Student: The target is a DUF1330 domain-containing protein from Pseudomonadota: MTAFFVSRIKVKDPAKMQDYAAATGPTIAGHKGALVLRGRAVQTLIGEDAGLHMTSVVQFPDIEALTAWFNSPEYQQHAGLRDEAGDMQFVVYQDPSA

The starting nanobody, numbered sequentially along its chain, is: QLQLVESGGGLVQAGGSLRLSCTASGRLLGAGWFRQGPGKEREFVASITSSGSSIYYADSVKGRFTISRDNAKNTLYLQMNSLKSEDTAVYYCAKLDPLFWLGGEATTSDADVWGKGTRVTVSS

Folding the sequences together gives this model.
């Protein structure tokens, strides 16, 4: 089963967000991950507006690859920068049909 | 409104060098250079993060061009060495959208502010 996460991101520091994205993008590719979609928040149709700015959908061959990436030293060394760059939620999903 | 003004373009012989500058009216953040050759679409040349921590080049210019920045002057540079006729284009400075550009290679959709461009002509 392919796995993916969907990010929900509220940017706190735009310069650090760019640094975080630039540093962590290669770590995703190094674990066979790929950016599928990215988006800029436009509006909230239902529910309270969380003030989100952006989303990304990142796909991996399976949940083991995704988990290995997230727990990897090469990704986790940027956790401090991540927290300074923004408030982020990554939710992991599996595609049962794939 | 952020404004970007390129300079340093001109006519140069193949094998020569030029240095382009882009002066911004305020803080530039992530930035890059693009170019548009005759009859072609605007294409990516190089990008640099706000801090300068990450730099990326198009394969066609890697090893010949160097992007740099001076944040105290809000200025972006492109040093172009070993110029070829294929490098003939209008070169554009761009601010890359801090809420959309993920670093690395950029597309025109990643840019939210453009300069007017500066023409570079490489003669054989």
């Amino acid at each position: 089963m392919t796995a993916f996460f969907v990010s929900r991101i509220k940017v706190k520091d735009p310069a650090k967000m760019q640094d975080y994205a630039a540093a962590t993008g290669p770590t995703i590719a190094g674990h066979k991950g790929a950016l599928v979609l990215r988006g800029r928040a436009v509006q909230t149709l239902i529910g309270e507006d969380a003030g989100l700015h952006m989303t990304s959908v990142v796909q991996f061959p399976d949940i083991e690859a995704l988990t290995a990436w997230f727990n990897s030293p090469e990704y986790q060394q940027h956790a401090g920068l991540r927290d300074e760059a923004g408030d982020m939620q990554f939710v992991v999903y599996q595609d049962p049909s794939a | 409104q952020l404004q970007l003004v390129e300079s340093g373009g001109g006519l140069v012989q193949a094998g020569g060098s030029l240095r382009l500058s882009c002066t911004a009216s305020g803080r530039l953040l992530g930035a890059g250079w693009f170019r548009q050759g005759p009859g072609k679409e605007r294409e990516f040349v190089a990008s640099i993060t706000s801090s300068g921590s990450s730099i990326y080049y198009a394969d066609s210019v890697k090893g010949r061009f160097t992007i740099s920045r001076d944040n105290a002057k809000n200025t972006l540079y492109l040093q172009m060495n070993s110029l070829k006729s294929e490098d003939t284009a209008v070169y554009y400075c761009a601010k890359l959208d801090p809420l959309f550009w993920l670093g690395g290679e950029a597309t025109t959709s990643d840019a939210d502010v453009w300069g007017k461009g500066t023409r570079v002509t490489v003669s054989s």

All structures and binding effects here are computed predictions, not measurements.

The first design is Phe100His+Leu102Gln+Gly103Asp. Binder Phe100 rests on target Arg38 and Gly39. Leu102 meets target Ala21, Leu35 and Arg38 and shares a backbone hydrogen bond with Ala22, which Gly103 grazes. How does it fare?

Tutor: It is predicted to fare worse than the start, which remains the incumbent. No reliable pose emerges. Losing nonpolar contact may matter, but the mutations cannot be separated.

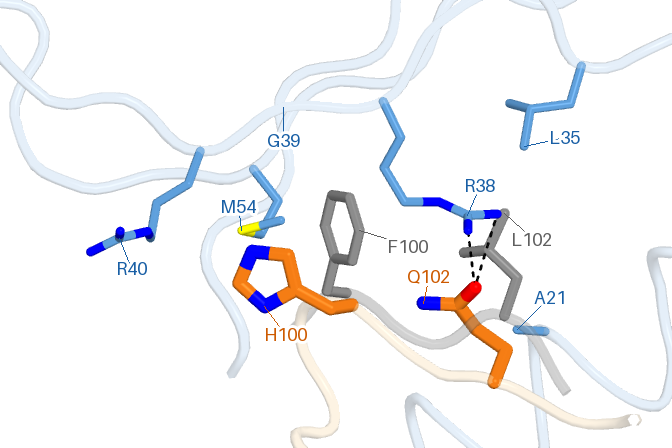
Leu102Gln and Phe100His near target Leu35 and Arg38, with old side chains gray, new ones orange and target residues blue. Here and below, any dashes link polar atoms that lie close in one sampled model; a bond that most other predictions lack is treated as absent in the text.

Student: Binder Ser51 hydrogen-bonds to target Asp19. What is expected of Ser51Lys?

Tutor: Binding is likely impaired in the model. The binder's placement is uncertain, so lysine may fail to replace that bond despite its complementary charge.

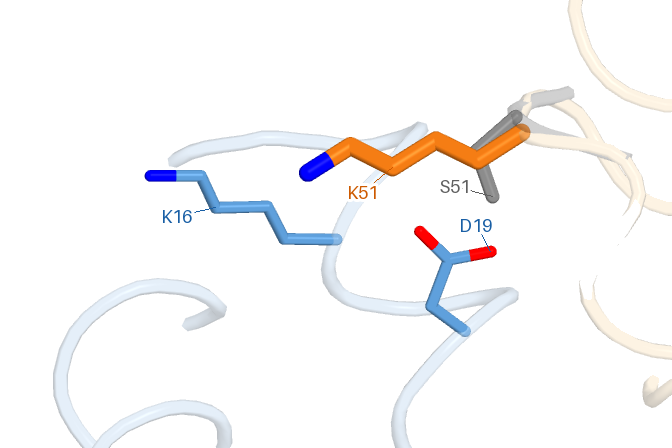
Ser51Lys near target Lys16 and Asp19.

Student: What about Ser50Lys, where serine lies against target Ala15?

Tutor: Predicted binding probably improves, making this the incumbent. Lysine also touches Ala15, so the contacts don't explain the gain.

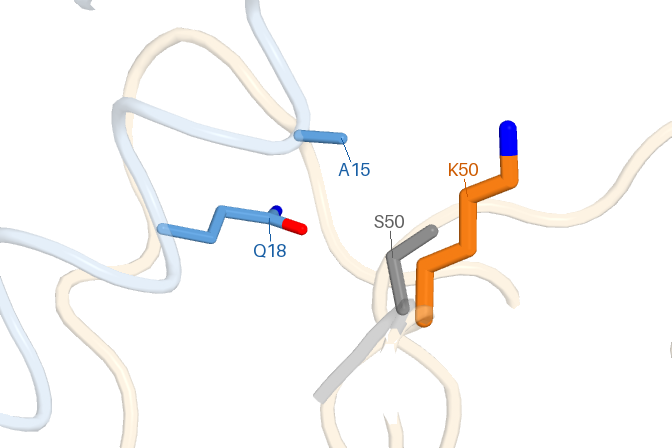
Ser50Lys beside target Ala15 and Gln18.

Student: Does Pro98Phe+Leu99Trp+Trp101Phe gain or lose affinity? Pro98 touches target Pro14, Leu99 target Val11 and His53, and Trp101 target Gln18.

Tutor: It gains predicted affinity, and all three carry forward. In a shifted pose, Phe98 meets target Ile9, Met17, Gln18, Ala21 and Met54. Trp99 lies against target Leu35, Arg38, Gly39 and Met54, hydrogen-bonding to Ser56 and the Thr55 backbone. Phe101 covers target Gln18, Ala21 and Ala22. Aromatic packing across helix and strands plausibly outweighs the contacts that binder Phe100 and Leu102 lose with Arg38.

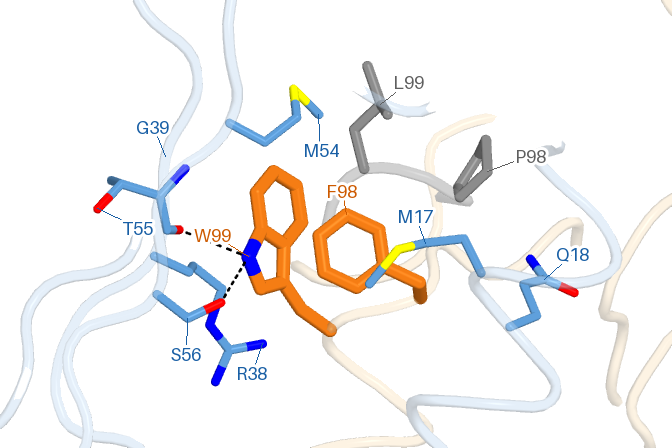
Leu99Trp and Pro98Phe near target Met17, Met54 and Ser56, with the old binder overlaid on the new pose.

Student: How does Gly30Asp+Ser53Ile+Phe98Tyr rank? Gly30's backbone hydrogen-bonds to target Gln18, Ser53 bonds to target Asp19, and Phe98 occupies the patch just described.

Tutor: Far below the incumbent, with no dependable predicted pose. Isoleucine lacks serine's hydroxyl, and tyrosine brings one to a largely nonpolar patch; either could hurt.

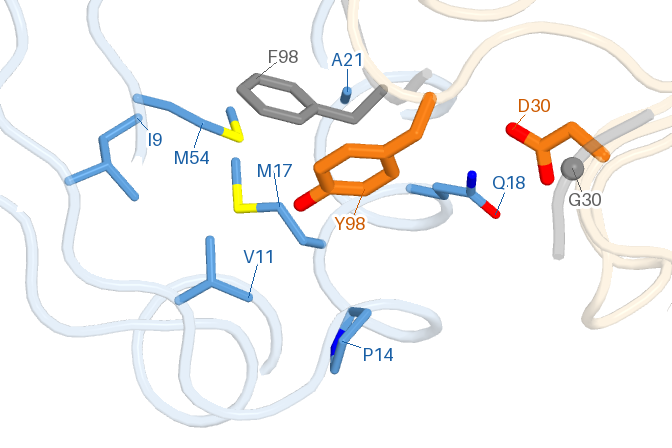
Phe98Tyr and Gly30Asp near target Ile9, Met17 and Gln18.

Student: How does Ser53Asn+Trp99Met+Leu102Trp fare? Ser53 bonds to target Asp19, Trp99 to target Thr55 and Ser56, and Leu102 touches target Ala21 and Leu35.

Tutor: Far worse, by prediction, and its placement is unresolved. Methionine cannot reproduce tryptophan's ring or donor group, and a larger residue 102 might crowd the interface.

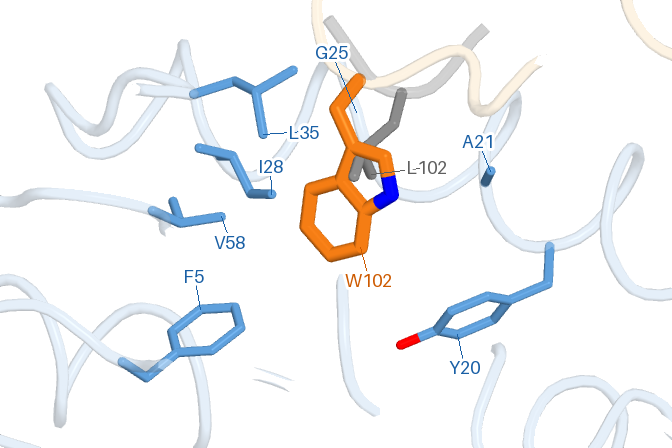
Leu102Trp near target Ala21, Ile28 and Leu35.

Student: Binder Ser54 only brushes target Ala22. What is expected of Ser54Phe?

Tutor: Modelled binding is likely much impaired. There is no trustworthy pose, and serine's slight contact doesn't explain the drop.

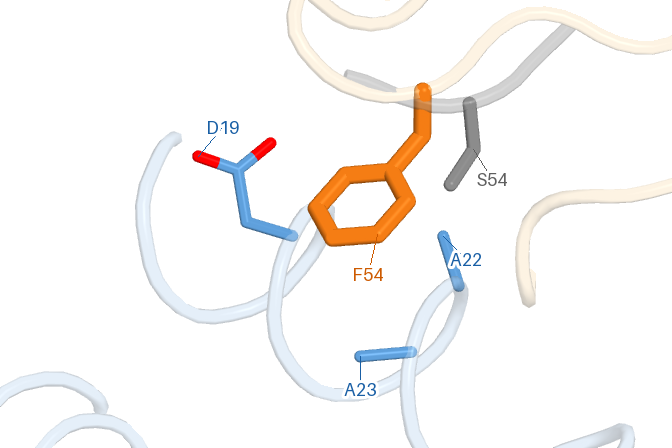
Ser54Phe near target Asp19, Ala22 and Ala23.

Student: And Lys50Leu+Phe98Asn+Leu102Thr? Lys50 now grazes target Ala15 and Gln18, Phe98 sits among target Ile9, Met17 and Met54, and Leu102 meets target Ala21 and Leu35.

Tutor: Predicted binding is probably greatly diminished. No clear pose forms, perhaps because smaller polar residues replace two hydrophobic ones.

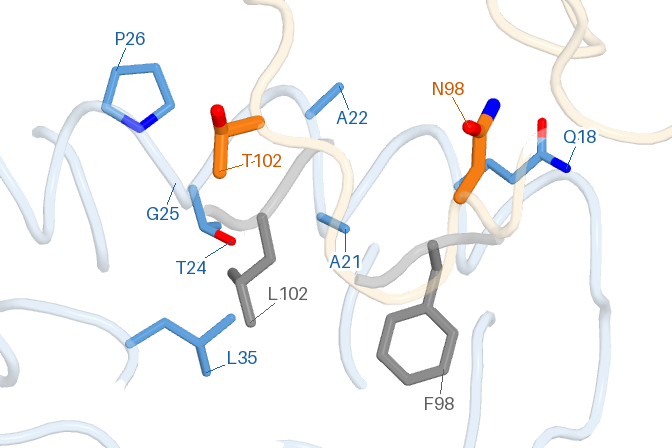
Phe98Asn and Leu102Thr near target Gln18, Ala21 and Leu35.

Student: Does Leu102Ile alone, at that same contact with target Ala21 and Leu35, gain or lose affinity?

Tutor: It loses much predicted affinity and cannot be placed reliably. Branching nearer the backbone may fit poorly in this particular sequence.

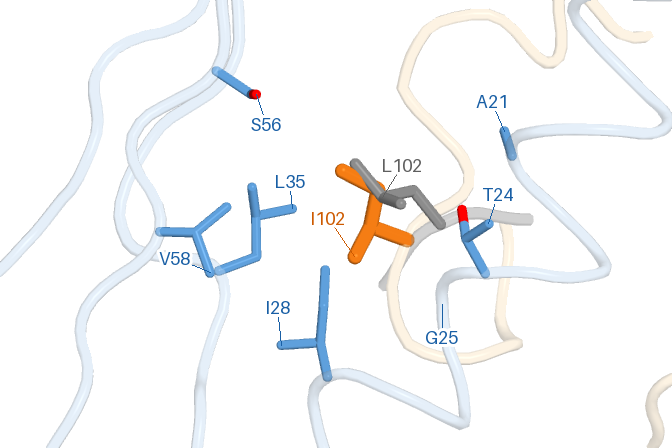
Leu102Ile near target Ala21, Ile28 and Leu35.

Student: Where does Trp99Leu rank? The tryptophan spans the target's strands, bonding to Thr55 and Ser56.

Tutor: Far below the incumbent, without a convincing modelled pose. This isolated mutation suggests that hydrophobicity is insufficient here: leucine lacks both the broad ring and its hydrogen-bonding NH.

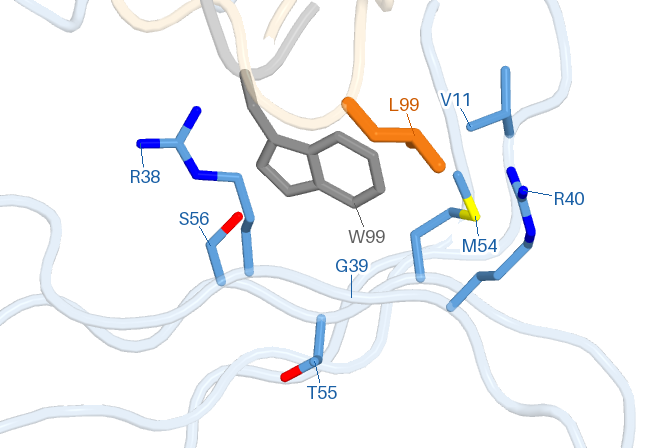
Trp99Leu overlaid on the earlier pose, near target Arg38, Thr55 and Ser56.

Student: How does Lys50Ala+Ser51Arg+Leu102Ile+Thr107Arg fare? In order, the old residues skim target Ala15 and Gln18, bond to Asp19, touch Ala21 and Leu35, and graze Arg38.

Tutor: It is predicted to fare better and becomes the incumbent. Ala50 and Arg51 touch target Ala15, Ala50's backbone bonds to Gln18, and Arg51 forms a salt bridge with Asp19. These may offset binder Arg107 approaching the like-charged target Arg38. Ile102 keeps leucine's contacts, so its earlier penalty is apparently outweighed or dependent on context.

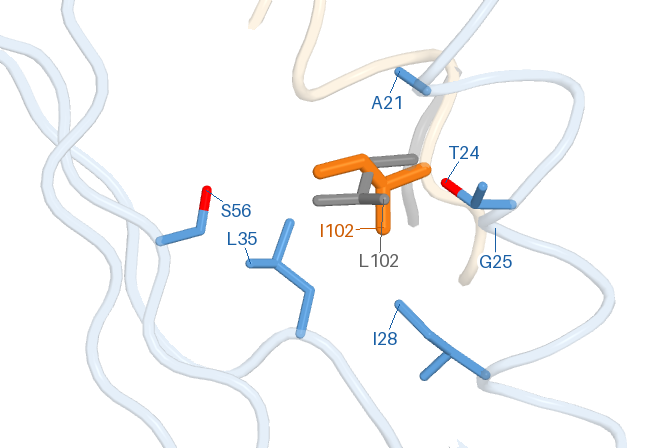
Leu102Ile beside target Ala21 and Leu35.

Student: What is expected of Arg27Gln+Arg51Trp+Phe98Leu+Ile102Leu? Arg27 has no lasting contact, Arg51 pairs with target Asp19, and Phe98 and Ile102 cover the nonpolar surface around target Ala21.

Tutor: Likely severe impairment, with no settled pose in the prediction. Removing the salt bridge and the ring at 98 are both plausible causes.

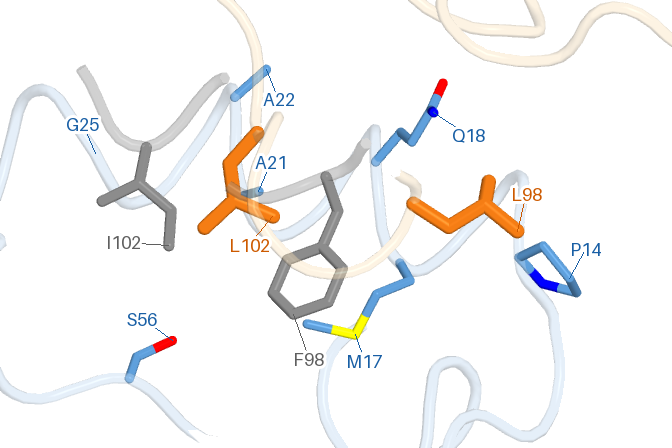
Phe98Leu and Ile102Leu overlaid on the earlier pose, near target Met17 and Ala21.

Student: What about Ser53Val+Ser54Thr+Tyr56Phe? Ser53 hydrogen-bonds to target Asp19, Ser54 skims target Ala22, and Tyr56 bonds to that alanine's backbone.

Tutor: Computed binding probably falls sharply. Val53 touches Asp19, and Thr54 and Phe56 touch Ala22, but both hydrogen bonds vanish. Binder Phe98 also trades target Ile9 and Ala21 for Val11. Packing seems a poor substitute for those hydroxyl bonds.

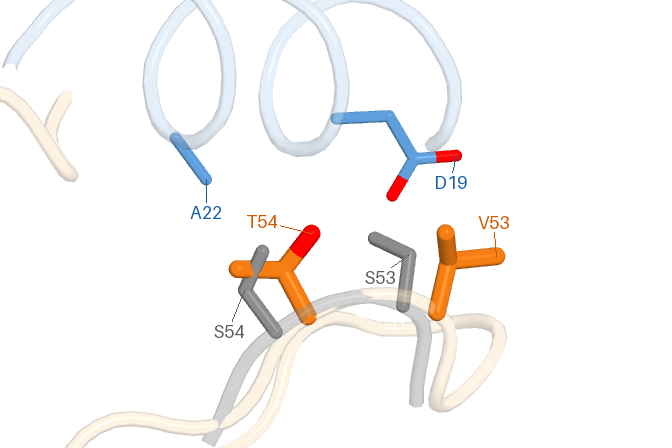
Ser53Val and Ser54Thr beside target Asp19 and Ala22.

Student: Binder Thr108 makes no consistent target contact. Does Thr108Pro gain or lose affinity?

Tutor: It loses predicted affinity heavily. Proline makes no steady contact either, while binder Trp99 loses target Leu35. Restricting the loop's backbone may disturb the interface indirectly.

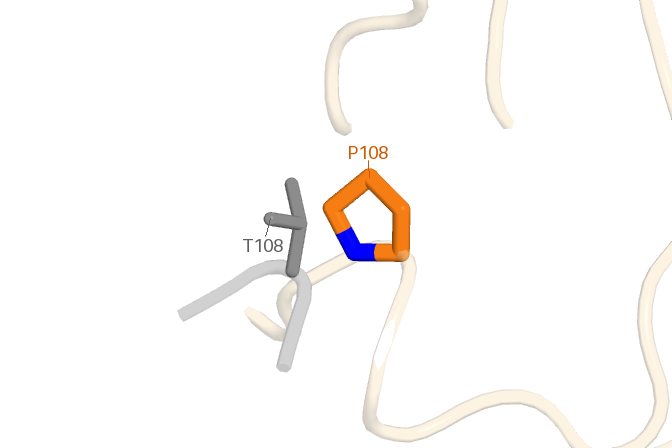
Thr108Pro, with no target residue near enough to draw.

Student: How does Arg51Ser+Trp99Phe+Glu105Lys+Ala111Val rank? Arg51 pairs with target Asp19, Trp99 bonds to target Thr55 and Ser56, and the others lack stable contacts.

Tutor: Far below the incumbent in the predictions, with its position undetermined. Serine cannot form the salt bridge, nor phenylalanine the side-chain hydrogen bonds, and both losses may contribute.

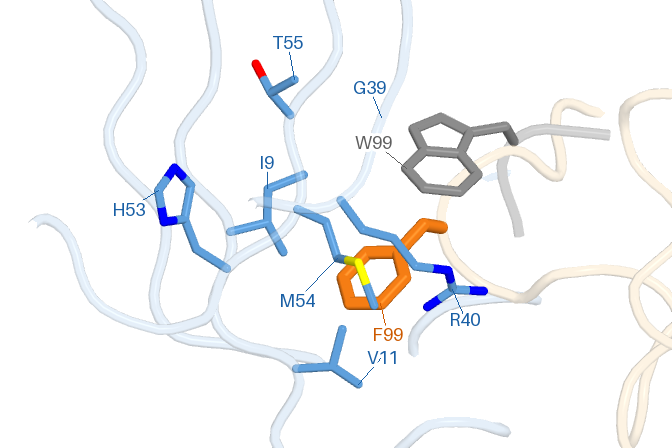
Trp99Phe overlaid on the earlier pose, near target Gly39, Met54 and Thr55.

Student: How does Ser54Tyr+Gly103Asp+Asp110Ser fare? Ser54 brushes target Ala22, Gly103 has no regular partner, and Asp110 forms a salt bridge with target Arg38.

Tutor: Far better by prediction, so it becomes the incumbent. Tyr54 lies across target Asp19, Ala22 and Ala23, Asp103 reaches target Leu35, and Ser110 hydrogen-bonds to Arg38. Binder Thr49 gains a bond to Asp19, while binder Ser109 loses one to Arg38. Wider helix coverage may help, but no mutation is isolated, and the earlier Ser54Phe suggests a ring alone is insufficient.

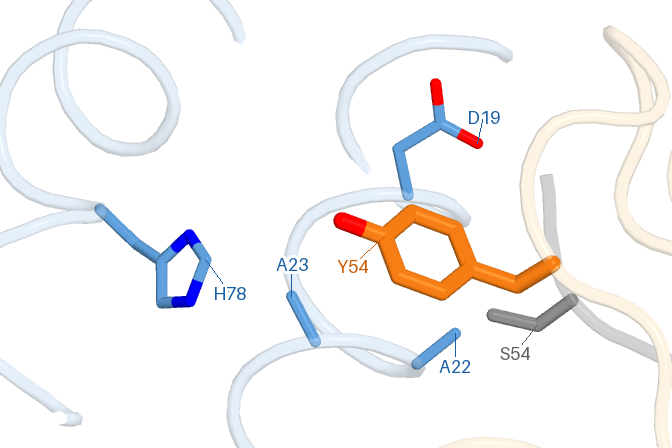
Ser54Tyr beside target Asp19, Ala22 and Ala23.

Student: What is expected of Gly30Lys+Arg51Thr+Tyr54Leu+Leu96Tyr? The Gly30 and Leu96 backbones bond to target Gln18, while Arg51 and Tyr54 both engage target Asp19.

Tutor: Predicted binding is likely much impaired, and no credible pose appears. The salt bridge and tyrosine's packing are presumably lost, and added bulk could disturb the backbone bonds.

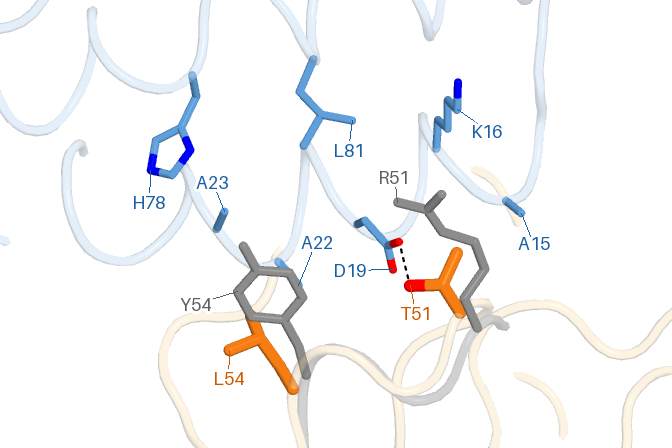
Tyr54Leu and Arg51Thr near target Ala15, Asp19 and Ala22.

Student: Which design is best overall?

Tutor: The one completed by Ser54Tyr+Gly103Asp+Asp110Ser, predicted to bind far better than the start, with a confidently modelled interface: QLQLVESGGGLVQAGGSLRLSCTASGRLLGAGWFRQGPGKEREFVASITARGSYIYYADSVKGRFTISRDNAKNTLYLQMNSLKSEDTAVYYCAKLDFWFFIDGEARTSSADVWGKGTRVTVSS

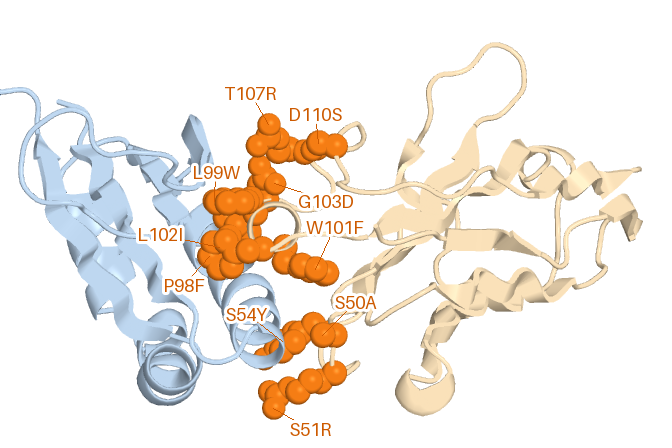
The final complex, with target pale blue, binder pale orange and side chains that differ from the start as orange spheres.

Student: What does this target want from a binder?

Tutor: The predictions favor a hydrophobic core: binder Phe98 against target Ile9, Met17 and Met54, Phe101 and Ile102 around target Ala21, and Trp99 across the strands, bonding to target Thr55 and Ser56. Every design replacing that tryptophan ranks far lower.

They also favor polar partners for the target helix. Binder Thr49, Arg51 and Ser53 engage Asp19, backbones at 30, 50 and 96 bond to Gln18, and tyrosines at 54 and 56 cover Ala22. At target Arg38, a hydrogen bond from binder Ser110 appears sufficient.

They argue against shrinking the aromatics at 98 and 99, stripping the hydroxyls at 53 and 56, or putting proline at 108. Much of this rests on combined mutations, and even leucine versus isoleucine at 102 needs judging within the whole sequence.